# An antibody Fv against a phenylalanine loop of CheY

A phenylalanine, set in a loop between a proline and an arginine, marked the binding site on the response regulator receiver domain protein (CheY) of Rhodospirillum rubrum. All structures and binding outcomes described here were computed, not measured.

Target sequence: MFPSIPRPPSKPPAVLVVEDDPIIGLDLCETFTDLGYVSIHNATSASQALSILETQPIALAVLDYVLERGATSLPVADTLLVRSIPYLFITGVSDYDGFGKGIPFRHATAPRIEKPFVPTTLKATLLLLLRGRPHLLPAAGTTLE

Starting Fv: VH: EVKLVESEGGLVQPGSSMKFSCTASGFTFSSYAMAWVRQVPGKGLEWVANILPDPSNTDYLDSLKSRFIISRDNAKNILYLQMSSLKSEDTATYYCARVNFLGIMDYWGQGTTLTVSS VL: DIVMTQSQKFMSTSVGDRVSVTCKASQNVENDLAWYQQKPGQSPKALIYSASTRYSGVPDRFTGSGSGTDFTLTINNVQSEDLAYFCQQYYLPPLTFGGGTKLEIK

Predicted starting complex, target first:
Amino acid sequence: MFPSIPRPPSKPPAVLVVEDDPIIGLDLCETFTDLGYVSIHNATSASQALSILETQPIALAVLDYVLERGATSLPVADTLLVRSIPYLFITGVSDYDGFGKGIPFRHATAPRIEKPFVPTTLKATLLLLLRGRPHLLPAAGTTLE
Amino acid sequence: EVKLVESEGGLVQPGSSMKFSCTASGFTFSSYAMAWVRQVPGKGLEWVANILPDPSNTDYLDSLKSRFIISRDNAKNILYLQMSSLKSEDTATYYCARVNFLGIMDYWGQGTTLTVSS
Amino acid sequence: DIVMTQSQKFMSTSVGDRVSVTCKASQNVENDLAWYQQKPGQSPKALIYSASTRYSGVPDRFTGSGSGTDFTLTINNVQSEDLAYFCQQYYLPPLTFGGGTKLEIK
Repeated sequence: MFPSIPRPPSKPPAVLVVEDDPIIGLDLCETFTDLGYVSIHNATSASQALSILETQPIALAVLDYVLERGATSLPVADTLLVRSIPYLFITGVSDYDGFGKGIPFRHATAPRIEKPFVPTTLKATLLLLLRGRPHLLPAAGTTLE
Repeated sequence: EVKLVESEGGLVQPGSSMKFSCTASGFTFSSYAMAWVRQVPGKGLEWVANILPDPSNTDYLDSLKSRFIISRDNAKNILYLQMSSLKSEDTATYYCARVNFLGIMDYWGQGTTLTVSS
Repeated sequence: DIVMTQSQKFMSTSVGDRVSVTCKASQNVENDLAWYQQKPGQSPKALIYSASTRYSGVPDRFTGSGSGTDFTLTINNVQSEDLAYFCQQYYLPPLTFGGGTKLEIK
């Protein structure tokens, strides 16, 4: 058996983080870095996030639903849904709201993580979200295949 | 073919408990949200509860939240509704429904009747 | 919770008539509105989604219109098996229904 010629590696999956709080946004980006992602884009508004989606090949997204001044990331979530890009919500609204009562039902199957988040919860949620799409997970860190 | 079959209904006394099941076939059950909707004879439809593909994510009509529990077994393709402290106003036909990703109940079971009578 | 109101519980009509069933949402639900038909002895069946789009197999005598808070289902050529119609919003949980409109067919 002769060695296979390796295919060029696919681009690392790019992550979009939509979070207007700079401390939480930095914490999310650091958490994704610690999980092994190398291409991470932080947006602090829906319009900035939409601009990133138009110009960058985003592979998955994490959205804080409620943004400043009564804005939400709903337009971003709608775009992700239409484009079949996997996404999840990080919520700071009371968890007794049920399905996160500001979030339209068309996004009900997107996972939700309550802030403040625990990195192991984010990892577990990503594993569930990305099952069937293992190329969007960070390398297992020890995978030589 | 999508098929939803509710368990047999019954006549119970006020204060009793009852559990309905709904067996699903013809689709990937574990990928769909599911709901229970009830209807008093000759009256409107009332959403009771729904459950996402992740069984820990549930929501209820506020007035029922303390007495009703929705659950699912994704390995067996069964949706459940556990009802406790039943009252005469809970008398209704209960429908199992599949909820598509938009939030539309696109397939319904035949319905099962609960009668709560002293 | 978003309250869905169908102000007419009963509407008298005759076979062949055109009737309009109205539904009002207590807040903006965009176009996230469905209409259901229920025939005698049957479970509800979805007719219309996204306010105006018919499900496959639904006759074109059913027409949905409206957006935001005010919605109408128009039924042309009413038939003897037409019975009850319900609106439902699916914009925000809980996924609430209108009280229903029953056609009384002469």

The prefixes H: and L: mark the binder's heavy and light chains, each numbered sequentially; target residues have no prefix. Each design was compared with its parent, the best binder up to that point, and its replacements were kept only if predicted binding improved.

At the start, H:V99, L:P93 and L:L95 lay against F105, while L:E30 and L:D32 formed salt bridges with R106. CDR-H2 met F99, A108 and T109.

## The CDR3 loops around F105

When the binder carried H:N100->S + L:Y91->N, its predicted affinity fell. H:N100 had only grazed F105, whereas L:Y91 had rested on P104 and shared a main-chain hydrogen bond with F105. The variant could not be placed reliably. Losing an aromatic ring against proline was a plausible cost, but the effects of the replacements could not be separated.

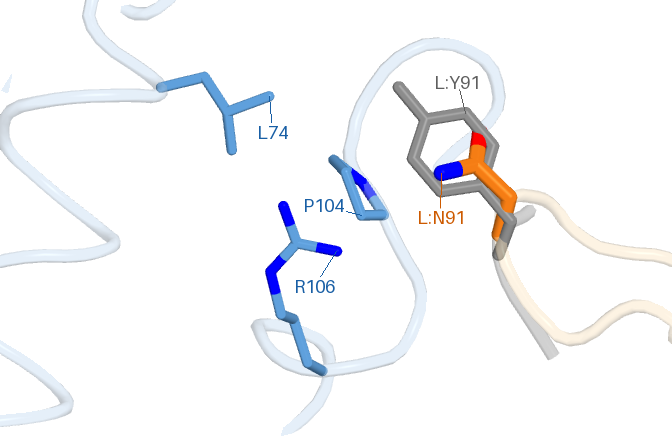
L:Y91->N is shown with the old side chain in gray, the new one in orange, and target residues L74, P104 and R106 in blue. In every panel, a dashed line is a polar contact in that particular model; the text counts only contacts that most of the models share.

Assessed for target binding, the H:N100->D design was predicted to bind less strongly than the parent. Aspartate kept roughly the shape of the asparagine that had brushed F105, yet no dependable pose emerged. A negative charge may have been costly to desolvate there.

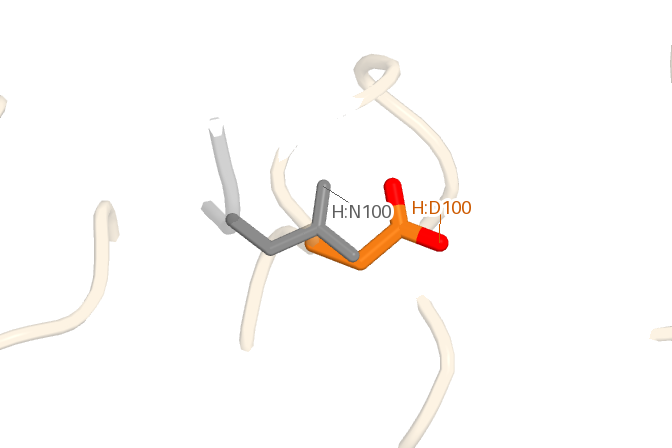
H:N100->D is shown, with no target residue near enough to draw.

The binder was changed by L:L95->V, and a large predicted impairment followed. The leucine had pressed against F105; with valine, the binding geometry was uncertain. Valine is also hydrophobic, but it is shorter and probably could not reach the ring as well.

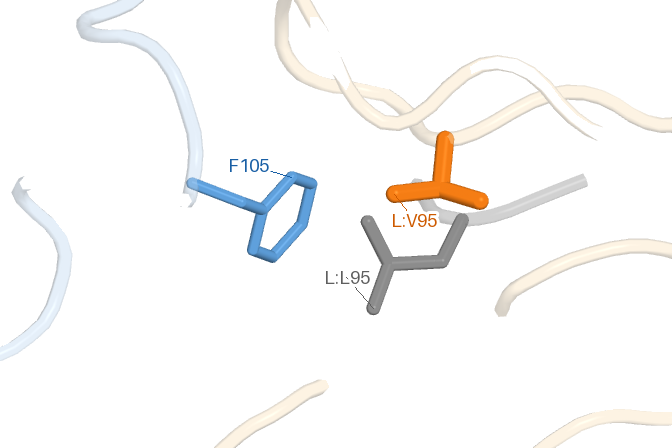
L:L95->V is shown beside target F105.

## CDR-H2 and the target loop

Modelled binding by the H:N50->D + H:N57->D design trailed far behind the parent's. Both asparagines had skimmed F99, and H:N50 had also brushed F105. No convincing complex was obtained. Placing carboxylates beside aromatic rings may have been the trouble, although neither replacement was tested alone.

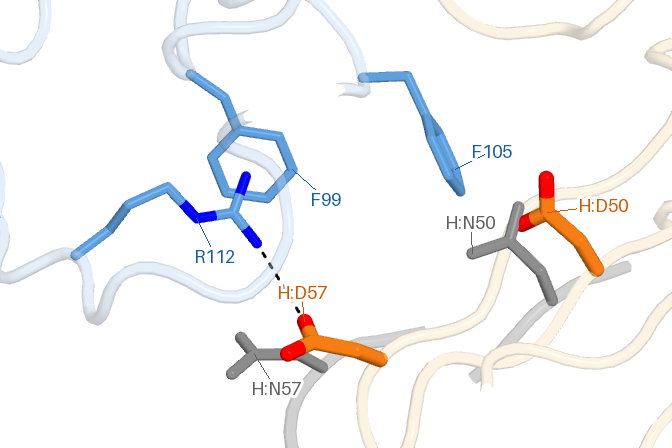
H:N50->D + H:N57->D is shown with target F99, F105 and R112.

With H:L52->M in the binder, predicted affinity rose, and this design became the parent. Leucine had contacted F99 and A108, whereas methionine lay across F105, A108 and T109. H:N57 also gained a hydrogen bond to the A108 backbone. The longer, unbranched side chain apparently followed this surface better while keeping it nonpolar.

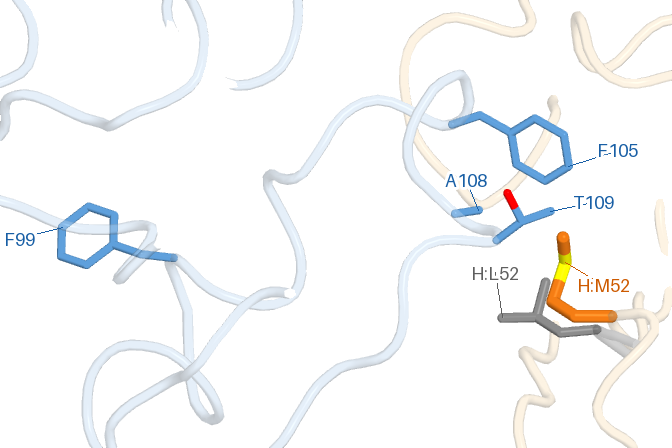
H:L52->M is shown among target F99, F105, A108 and T109.

## The light-chain face and neighbouring CDR-H3

Binding was next assessed for H:I104->G + L:D32->E; the design was predicted to bind more strongly, and both replacements were carried forward. Neither isoleucine nor glycine at H:104 made a persistent target contact. Glutamate at L:32 preserved the salt bridge with R106, and H:N50 now settled against F105. A longer reach to the arginine or a more flexible CDR-H3 might have helped, but the contacts did not say which.

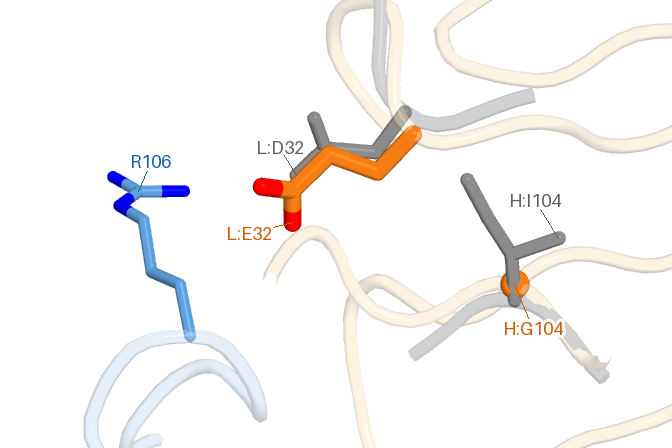
H:I104->G + L:D32->E is shown with target R106.

The replacement L:L95->F brought a severe impairment in computed binding. Leucine had fitted against F105, but the phenylalanine variant had no trustworthy pose. Together with the valine result, this suggested a space that required leucine's size and shape as well as its hydrophobicity.

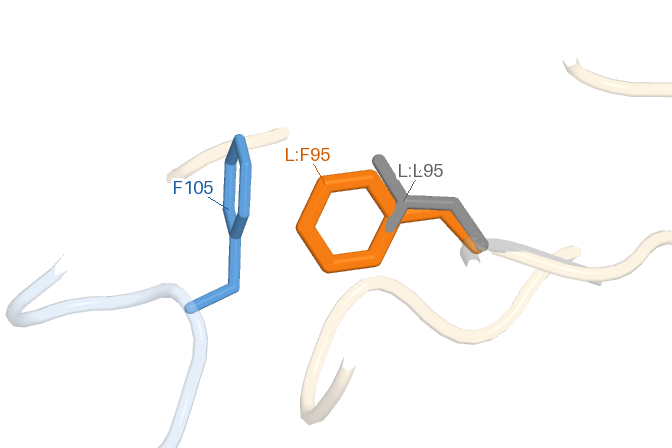
L:L95->F is shown near target F105, with the variant laid onto the earlier design's pose.

Predicted binding by the L:L92->V design fell short of the parent's. Leucine had covered G102 and I103, whereas valine made only glancing contact from G102 to F105, and L:P93 lost its contact with F105. Shortening the side chain seemed to loosen this stretch of CDR-L3.

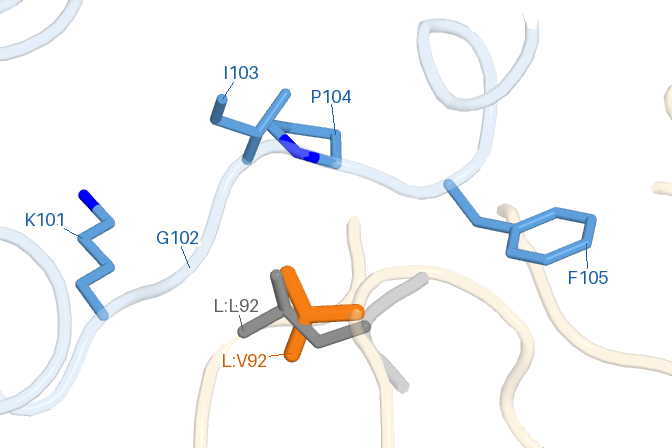
L:L92->V is shown along target K101 to F105.

When the binder bore L:E30->D + L:Y90->W, its expected affinity dropped. Aspartate retained the salt bridge with R106, and tryptophan leaned on F105, which tyrosine had scarcely reached. However, L:E32 lost its salt bridge with R106, H:N50 left F105, and L:L92 left I103. The local gain was apparently outweighed, though either replacement could have caused the disruption.

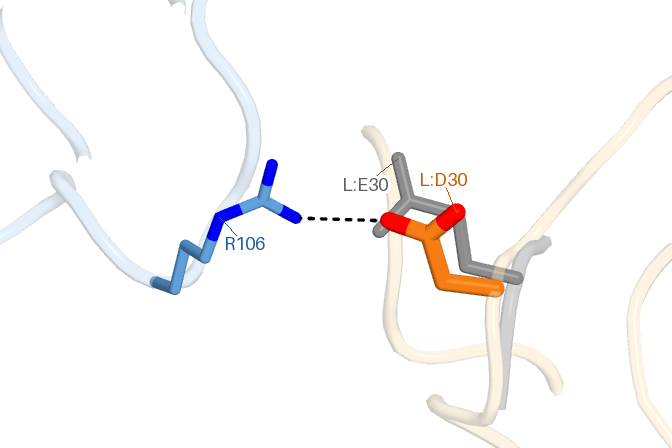
L:E30->D is shown beside target R106.

Evaluated against the target, the L:Y91->V design was predicted to bind far less strongly than the parent. The main-chain hydrogen bond with F105 survived, but the contact with P104 disappeared, as did that of L:L92 with I103. Aromatic rings stack well on proline, and valine presumably offered too little surface to substitute.

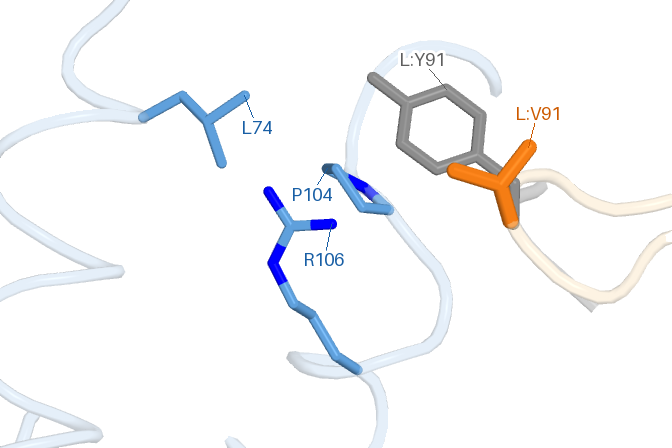
L:Y91->V is shown with target L74, P104 and R106.

## The flanks of the F105 pocket

The binder was altered by H:N50->M, and modelled binding was impaired. Methionine contacted F105 as asparagine had, but H:M52 lost its hold on that ring and L:L92 lost I103. The larger side chain may have crowded its neighbours, offsetting any benefit from added hydrophobicity.

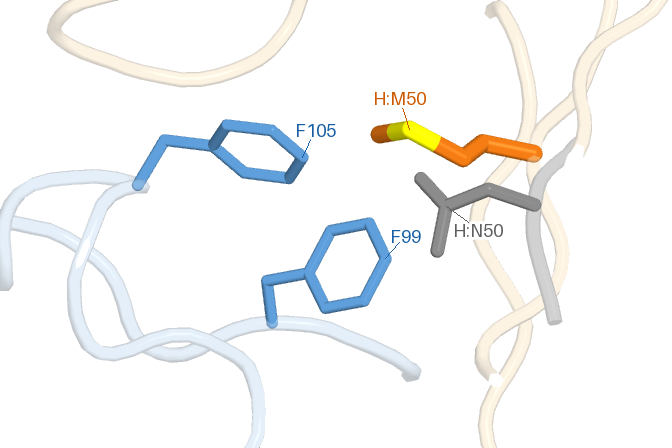
H:N50->M is shown with target F99 and F105.

Computed binding by the L:L92->W design lagged far behind the parent's. Leucine had lain along G102 and I103; with tryptophan, the complex could not be modelled reliably. The indole was probably too bulky so near the target backbone, just as valine had seemed too short.

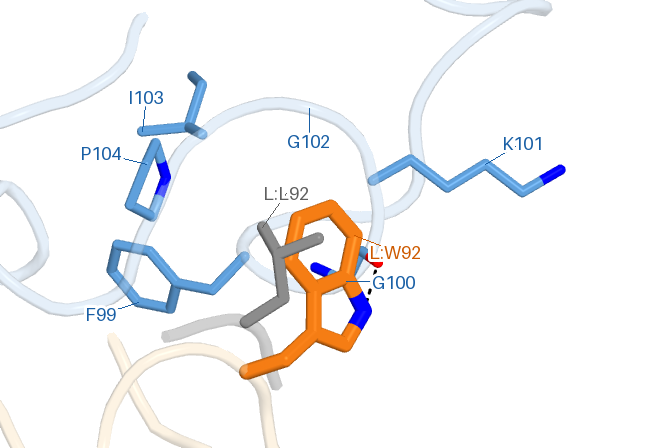
L:L92->W is shown along target F99 to P104.

## The heavy-chain face and adjoining CDR-L3

Once the binder carried H:F101->L, its predicted affinity rose, making this design the parent. Phenylalanine had found no lasting target contact, but leucine sat against F105, and the adjacent H:L102 came to rest on R106. The smaller side chain seemingly let CDR-H3 settle closer to the target.

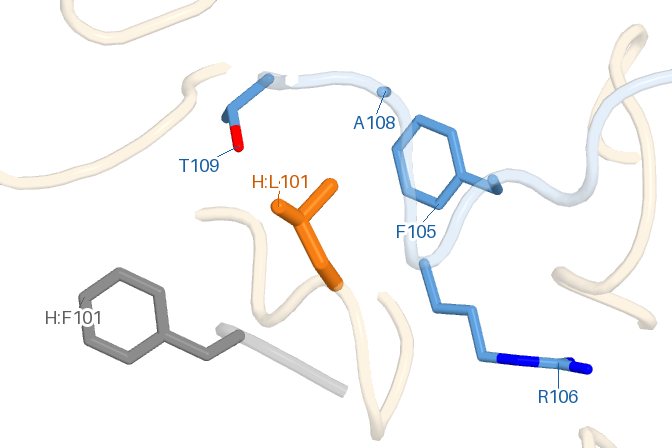
H:F101->L is shown with target F105, R106, A108 and T109, with the old binder laid onto the new pose.

For the H:M52->R design, the assessment predicted much weaker binding than the parent's. Methionine had spanned F105, A108 and T109, whereas arginine yielded no credible pose. Its charged tip was probably ill suited to this largely nonpolar patch.

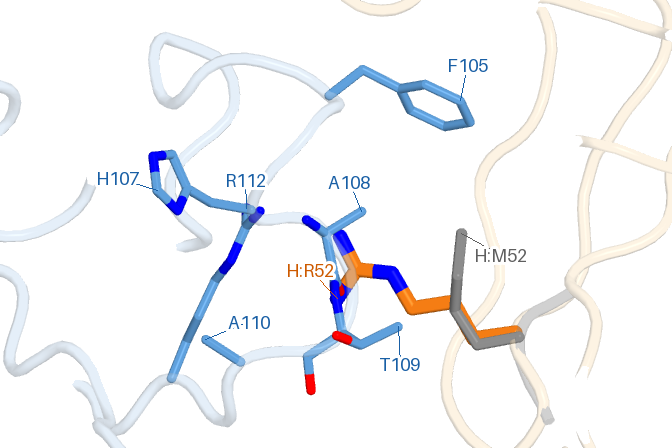
H:M52->R is shown near target F105, A108, T109 and R112, with the variant laid onto the earlier design's pose.

The binder was changed by H:N50->H + L:L95->K, and what followed was a steep loss of predicted binding. Both new side chains still contacted F105, although H:L102 parted from R106. The contacts alone hardly explained so large a drop. Burying lysine's charge was one possible cause, and crowding by histidine another.

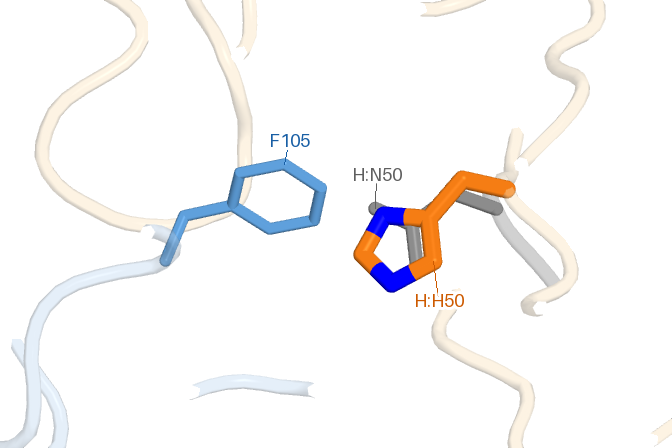
H:N50->H is shown beside target F105.

Modelled binding by the H:M52->L + H:L101->P design fell far below the parent's. Leucine at H:52 kept A108 and T109 but missed F105, and proline made no stable target contact. The pose shifted, separating H:L102 from R106 and L:P93 from F105. Leucine had already proved less favorable than methionine at H:52, and proline may additionally have distorted CDR-H3.

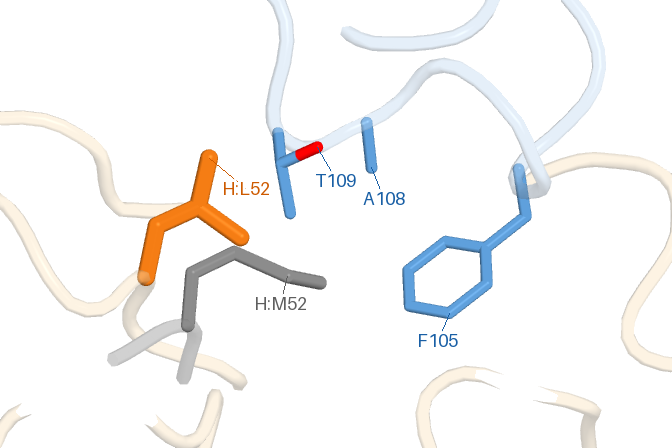
H:M52->L is shown with target F105, A108 and T109.

## The interface as a whole

The best design combined H:L52->M + H:F101->L + H:I104->G + L:D32->E. It was predicted to bind far better than the starting Fv. Its confidently modelled interface also included a salt bridge from framework residue H:D62 to K101, while L:L92 retained G102 but no longer I103.

Final Fv: VH: EVKLVESEGGLVQPGSSMKFSCTASGFTFSSYAMAWVRQVPGKGLEWVANIMPDPSNTDYLDSLKSRFIISRDNAKNILYLQMSSLKSEDTATYYCARVNLLGGMDYWGQGTTLTVSS VL: DIVMTQSQKFMSTSVGDRVSVTCKASQNVENELAWYQQKPGQSPKALIYSASTRYSGVPDRFTGSGSGTDFTLTINNVQSEDLAYFCQQYYLPPLTFGGGTKLEIK

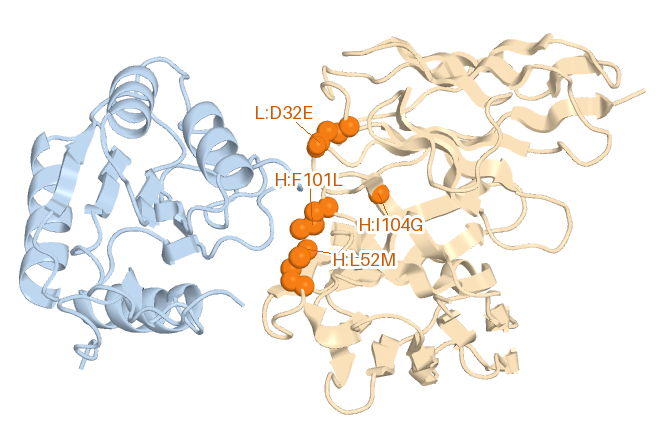
The whole final complex is shown with the target in pale blue, the binder in pale orange, and side chains that differ from the start as orange spheres.

For this target, the predictions favored a close-fitting, uncharged enclosure for F105, built from H:N50, H:M52, H:V99, H:L101, L:P93 and L:L95. They preferred flexible methionine at H:52, small neutral asparagine at H:50, and leucine at H:101, L:92 and L:95. Alongside the pocket, they favored an aromatic ring at L:91 against P104, with its backbone bonded to F105, and acidic side chains at L:30 and L:32 for R106, supported by H:L102.

They argued against new charges around F105, against either shortening or enlarging the CDR-L3 leucines, and against gaining a contact at the expense of those around it.